# Mutating an antibody Fv against a DUF2188 protein

The target was a DUF2188 domain-containing protein from Janthinobacterium.

Target sequence (residues cited without a prefix): MEEVILQIWKTASGQWAGRILRGDVEGGRVAGCTSKDDVEHQALEAGIEFDRIEMLGSMPPVQG

Starting Fv (heavy chain H: and light chain L:, each numbered sequentially): VH: QVQLKESGPDLVQPSQTLSLTCTVSGFILTRRNVHWVRQPPGKGLEWVGTLYRDGSTNYNSALKSRLSISRDTSKNQVFLKLSSLETEDTAMYYCTRAVGTSTGPSILAYWGQGTSVTVSS VL: DIQMTQTTSSLSASLGDRVTFSCRASQDISKHLNWYQQKPDGTVKLLIFYASSLYSGVPSRFSGSGSGTDYSLTIANLEQEDFATYFCQQAYSNPVTFGSGTKLEIK

All structures and binding changes below were predicted by a computational model, not observed in an experiment.

## Heavy-chain arginines facing Glu49

Per the model, H:Arg32Tyr probably lowered affinity for the target by a large margin. In CDR-H1, the arginine had formed salt bridges with Glu49 and Asp51 and a hydrogen bond to the Phe50 backbone. The tyrosine design could not be placed reliably on the target. A neutral ring cannot balance neighbouring carboxylates, which likely explained the loss, and the starting Fv remained the running best.

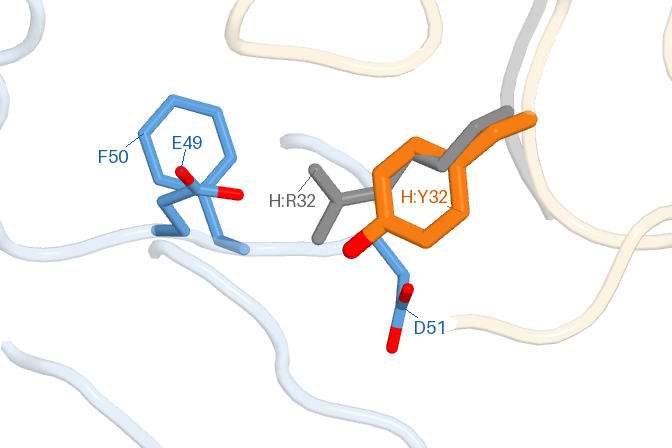
H:Arg32Tyr laid onto the earlier pose, with the old side chain gray, the new one orange, and target Glu49, Phe50 and Asp51 blue. Here and below, any dashes link polar atoms that lie close in one sampled model; the discussion ignores those that don't recur across predictions.

For H:Arg97Lys, the affinity prediction pointed down. H:Arg97, at the base of CDR-H3, had also made a salt bridge with Glu49, and the model found no dependable arrangement with lysine. Since the charge was conserved, arginine's longer reach or its flat, hydrogen-bonding guanidinium group seemed to matter too.

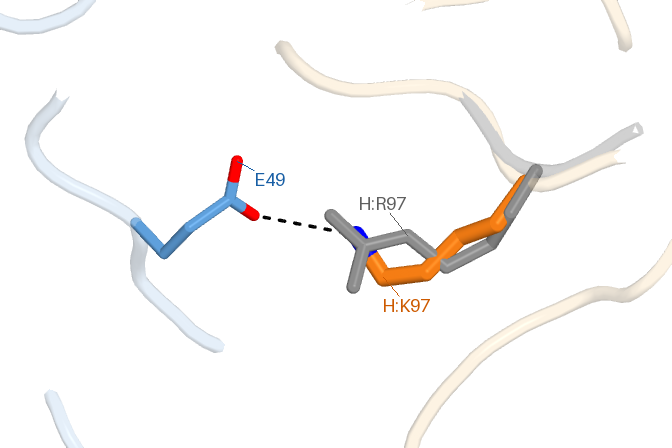
H:Arg97Lys beside target Glu49.

## CDR-L2 and the target helix

In the L:Ser53Arg design, the binder's predicted hold on the target was stronger. The serine had hydrogen-bonded to Glu45 and rested against it. Arginine formed salt bridges with both Asp38 and Glu45 while lying along His41 and Glu45. A long cationic side chain apparently suited these acids, two helical turns apart, and this became the running best.

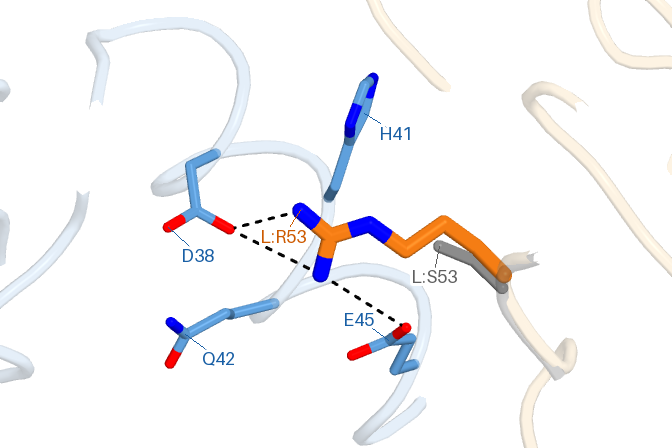
L:Ser53Arg with target Asp38, His41, Gln42 and Glu45.

## Around the middle of CDR-H3

Next came H:Ile28Asn with H:Gly100Tyr, and the predicted call was enhanced binding. H:Gly100 had only grazed Glu40, Leu44 and Phe50, whereas tyrosine lay against Phe50, Asp51, Arg52 and Ile53. In CDR-H1, asparagine gave up most of the isoleucine's contact with Met1.

Nearby, H:Ser102 took over from H:Thr101 in hydrogen-bonding to Glu40, using both backbone and side chain, and H:Val99 replaced H:Tyr110 in packing against Glu49. The added aromatic surface was a plausible source of the gain, although this design did not separate the mutations. Both were carried forward.

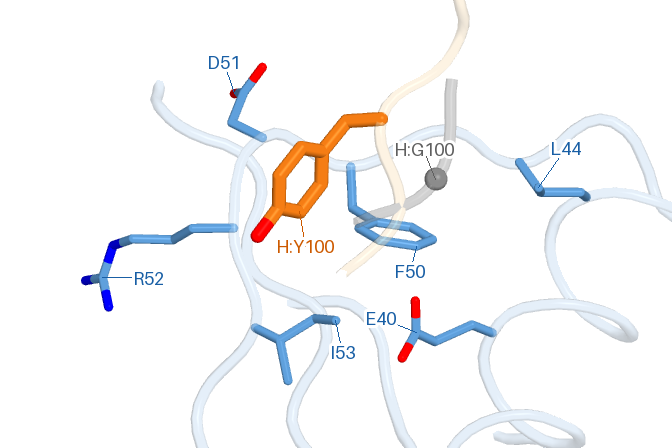
H:Gly100Tyr among target Glu40, Leu44, Phe50, Asp51, Arg52 and Ile53.

Swapping in H:Val99Ile was predicted to leave the Fv about as good a binder as before. Either branched side chain sat against Leu44 and Glu49, so the extra carbon seemed to fit without finding anything new to touch. The running best kept valine.

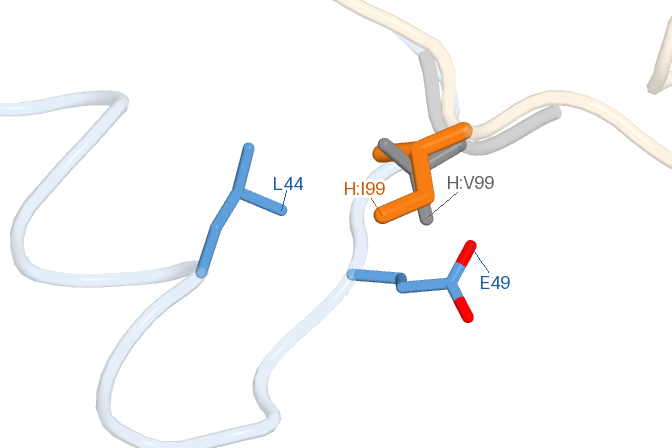
H:Val99Ile next to target Leu44 and Glu49.

According to the model, H:Tyr100Arg with L:Leu54Lys probably lowered affinity. Arginine exchanged the ring's contacts along Phe50 to Ile53 for a salt bridge with Glu40. H:Ser102 lost its hydrogen bonds to that glutamate, and packing against Glu49 passed back from H:Val99 to H:Tyr110. L:Lys54, like the leucine, only brushed Glu45. The new ion pair apparently did not repay what had been given up.

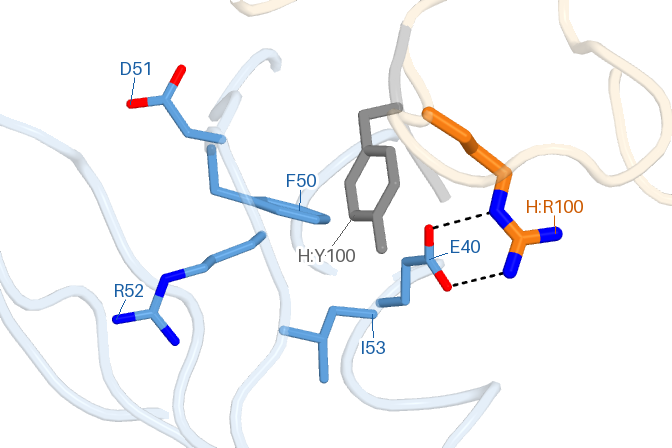
H:Tyr100Arg with target Glu40 and the stretch from Phe50 to Ile53.

## Across the heavy- and light-chain contacts

The double reversion H:Tyr100Gly and L:Arg53Ser came back with predicted affinity sharply down. Glycine again barely reached the target, and serine kept a hydrogen bond and packing at Glu45 but had no salt bridges. The neighbouring CDR-H3 contacts also returned to their starting pattern. H:Asn28 was still present, so it evidently could not sustain the earlier gains alone.

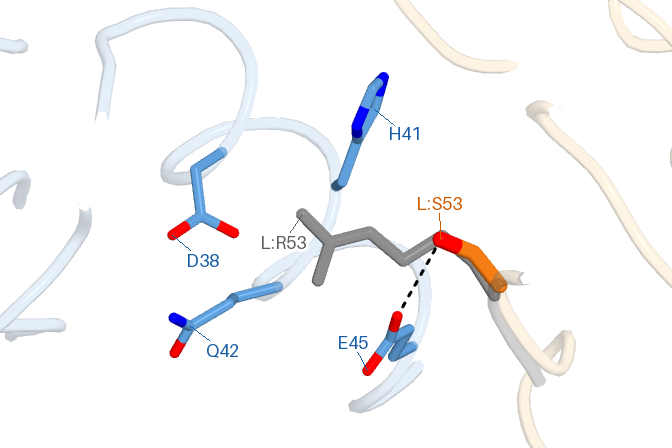
L:Arg53Ser facing target Asp38, His41, Gln42 and Glu45.

In the design combining H:Arg97Val and L:Phe49Gly, the modelled hold on the target was far weaker, and no trustworthy complex emerged. Valine could not replace the salt bridge with Glu49. Glycine removed a framework ring that had covered His41, Leu44 and Glu45 on the helix. Either loss could have been costly, and their shares were unresolved.

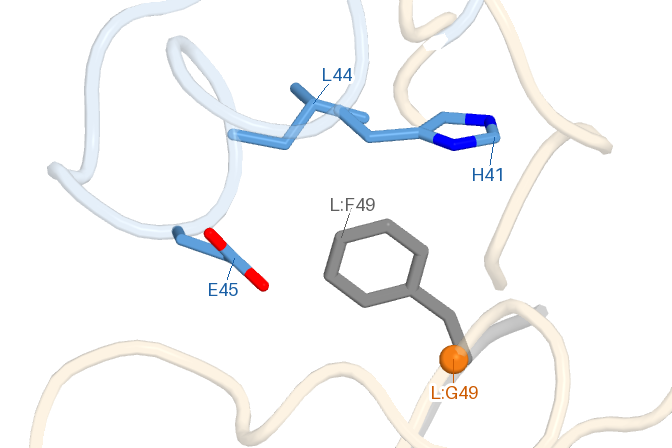
L:Phe49Gly superimposed on the earlier pose, with target His41, Leu44 and Glu45.

For H:Arg32Leu with H:Val99Ile, the predicted call was greatly reduced binding. The model could not settle on a placement, so the new contacts were unknown. Because H:Val99Ile alone had made little difference, suspicion fell on the leucine. Like tyrosine before it, it offered no charge to Glu49 and Asp51, and its side chain could not hydrogen-bond to the Phe50 backbone.

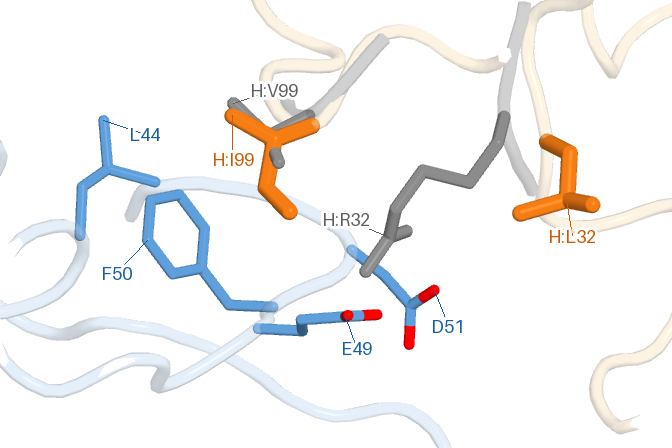
H:Val99Ile and H:Arg32Leu with target Leu44, Glu49, Phe50 and Asp51.

Introducing H:Arg97Ser and L:Arg53Tyr left a far weaker binder in the prediction, with no reliable bound geometry. Serine was polar but short and neutral, a poor substitute opposite Glu49. Tyrosine might still have rested on the helix, but could not form salt bridges with Asp38 and Glu45. Both chains lost ion pairs at once, so neither mutation could be blamed alone.

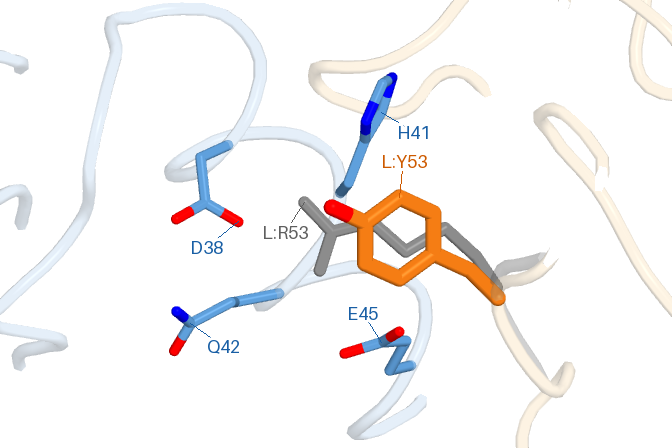
L:Arg53Tyr laid onto the earlier pose near target Asp38, His41, Gln42 and Glu45.

Per the model, H:Arg31Lys with L:Tyr50Phe probably left affinity about the same. Lysine preserved the salt bridge and packing with Asp51, while dropping the arginine's hydrogen bonds to the Met1 and Glu2 backbone and its contact with Glu3. Phenylalanine met His41 as tyrosine had. This suggested that the N-terminal contacts and the tyrosine hydroxyl contributed little. Neither mutation was adopted.

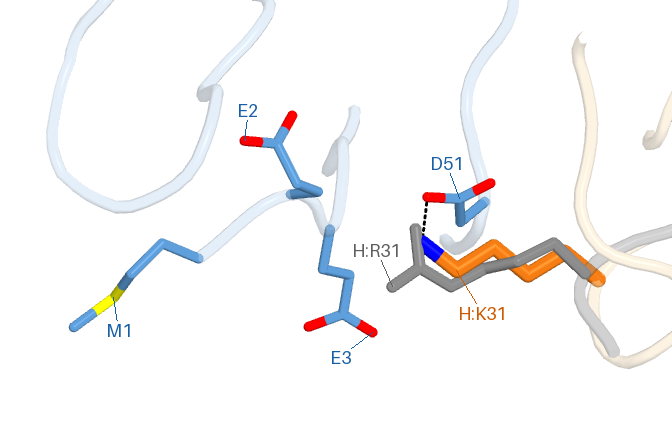
H:Arg31Lys with target Met1, Glu2, Glu3 and Asp51.

For H:Tyr100Arg on its own, computed affinity was steeply down. Arginine again left the Phe50 to Ile53 surface to pair with Glu40, this time also packing against it, and the H:Ser102 hydrogen bonds disappeared. New contacts between H:Thr101 and Asp51 did not rescue the design. Even on an acidic target, this position seemed to prefer a ring to a positive charge. The milder drop when L:Leu54Lys had been included hinted that the lysine helped.

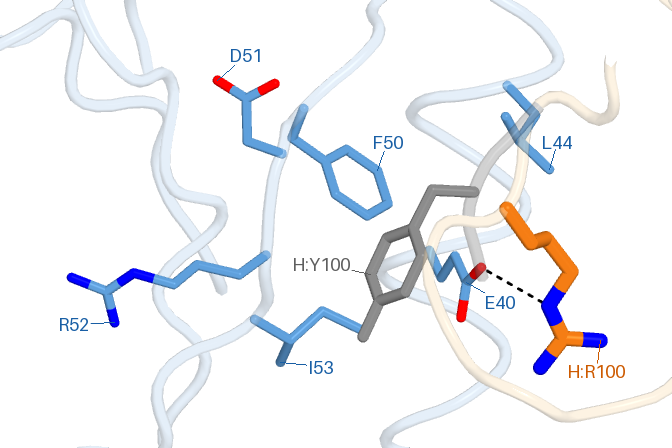
H:Tyr100Arg amid target Glu40, Leu44, Phe50, Asp51, Arg52 and Ile53.

With H:Tyr110Gly and L:Arg53Glu together, the binder's expected grip was much weaker, and its position on the target was uncertain. Glycine removed the CDR-H3 side chain that had hydrogen-bonded to Glu49. Glutamate put a negative charge where arginine had paired with Asp38 and Glu45. Repulsion was a reasonable explanation, though it could not be disentangled from the missing tyrosine.

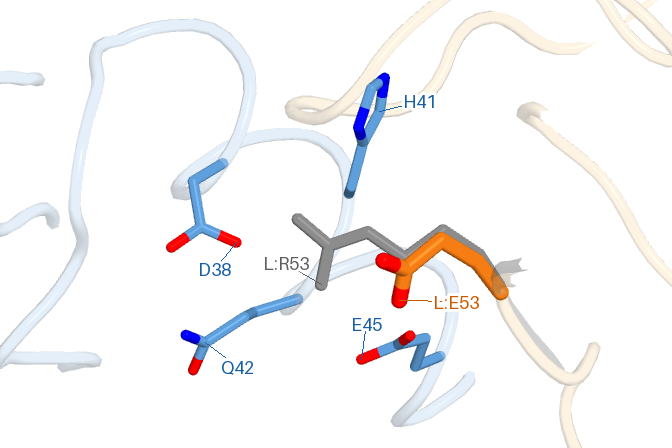
L:Arg53Glu overlaid on the earlier pose beside target Asp38, His41, Gln42 and Glu45.

The prediction for H:Arg97Trp with L:Leu54Ile was a large reduction in binding. Again no convincing complex was found. L:Leu54 had scarcely touched Glu45 and isoleucine was a conservative replacement, whereas tryptophan put a bulky neutral ring in place of a salt bridge with Glu49. That made tryptophan the likelier cause, in line with the other H:Arg97 replacements, although it was not tested alone.

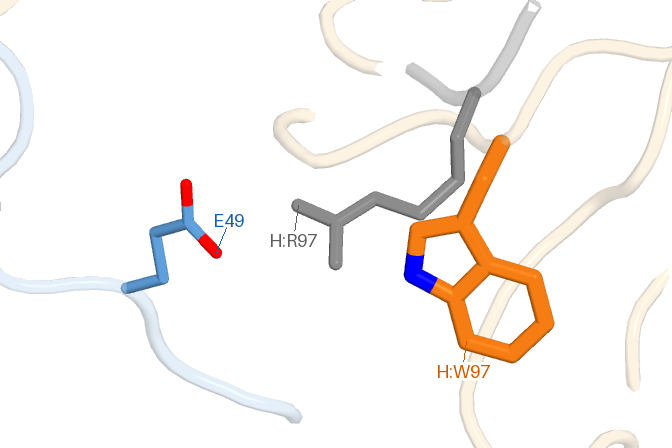
H:Arg97Trp near target Glu49.

## CDR-L2 at the end of the helix

Swapping in L:Leu54Arg and L:Ser56Pro made the Fv a stronger predicted binder. L:Ser56 had hydrogen-bonded to the Gly47 backbone, and proline instead nestled against Leu44, Glu45 and Gly47, where the helix gave way to a loop. L:Arg54 still only skimmed Glu45. Proline may have contributed packing and rigidity, and arginine a longer-range attraction to the acidic surface, but neither was isolated. Both entered the running best.

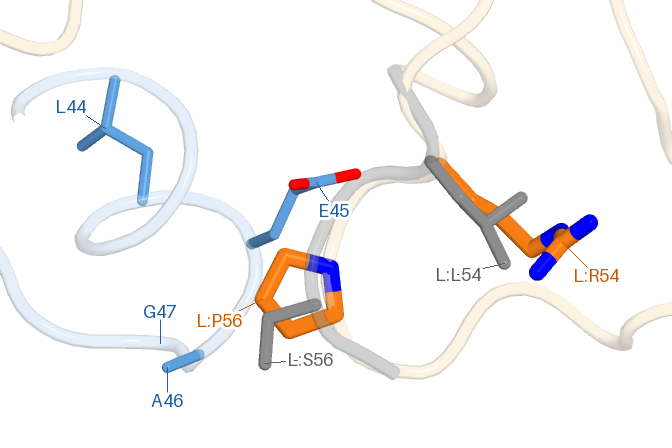
L:Ser56Pro and L:Leu54Arg with target Leu44, Glu45, Ala46 and Gly47.

## CDR-H1 and CDR-L3 outside the contact surface

By the model's estimate, H:Asn33Asp probably did not alter affinity much. Neither residue made lasting contact with the target, which may explain why a negative charge was tolerated right beside H:Arg32. The running best kept asparagine.

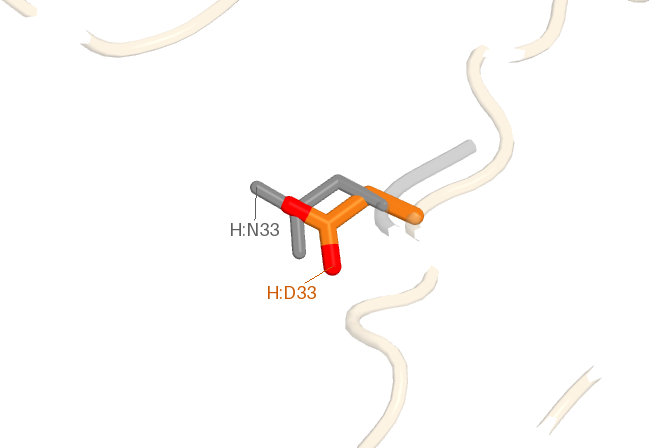
H:Asn33Asp, with no target residue near enough to draw.

For L:Pro95Thr, predicted affinity went up, and the design became the running best. Neither proline nor threonine at this CDR-L3 position touched the target consistently, so the contacts did not explain the gain. An indirect effect on loop shape or chain pairing was possible but speculative.

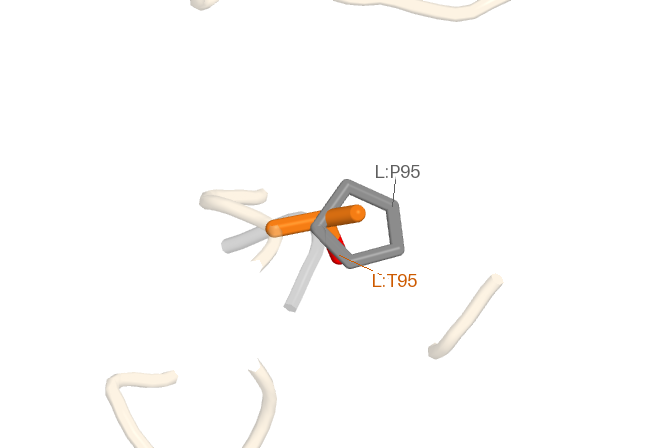
L:Pro95Thr, with no target residue within drawing range.

## The whole interface

The best design overall carried H:Ile28Asn, H:Gly100Tyr, L:Ser53Arg, L:Leu54Arg, L:Ser56Pro and L:Pro95Thr. It was predicted to bind far better than the starting Fv, and its interface was modelled with confidence.

Final sequence: VH: QVQLKESGPDLVQPSQTLSLTCTVSGFNLTRRNVHWVRQPPGKGLEWVGTLYRDGSTNYNSALKSRLSISRDTSKNQVFLKLSSLETEDTAMYYCTRAVYTSTGPSILAYWGQGTSVTVSS VL: DIQMTQTTSSLSASLGDRVTFSCRASQDISKHLNWYQQKPDGTVKLLIFYASRRYPGVPSRFSGSGSGTDYSLTIANLEQEDFATYFCQQAYSNTVTFGSGTKLEIK

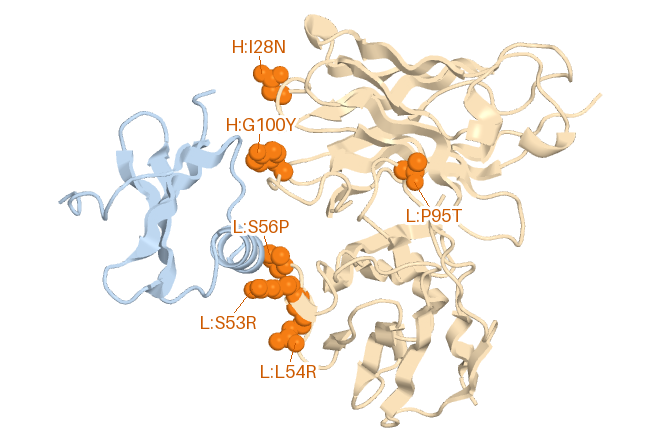
The final complex, with the target pale blue, the binder pale orange and the side chains that differ from the start as orange spheres.

The predictions favored arginines placed directly against the target's acids: H:Arg32 at Glu49 and Asp51, H:Arg97 at Glu49, and L:Arg53 spanning Asp38 and Glu45. They also favored an aromatic ring, H:Tyr100, along Phe50 to Ile53, and the pairing of L:Arg54 with L:Pro56 at the end of the helix.

Around these, L:Phe49 and L:Tyr50 covered the helix, while hydrogen bonds ran from H:Tyr110 to Glu49, from H:Arg53 to the Asp51 backbone, and from H:Ser102 to Lys36 and Glu40. There was room for conservative change, with lysine accepted for H:Arg31, isoleucine for H:Val99 and phenylalanine for L:Tyr50.

The predictions argued against neutral residues in place of H:Arg32, against even lysine in place of H:Arg97, and against trading H:Tyr100 for another salt bridge. Designs that removed or reversed the charge of L:Arg53, or cut L:Phe49 or H:Tyr110 down to glycine, were also disfavored, though each of those changes came with a second mutation.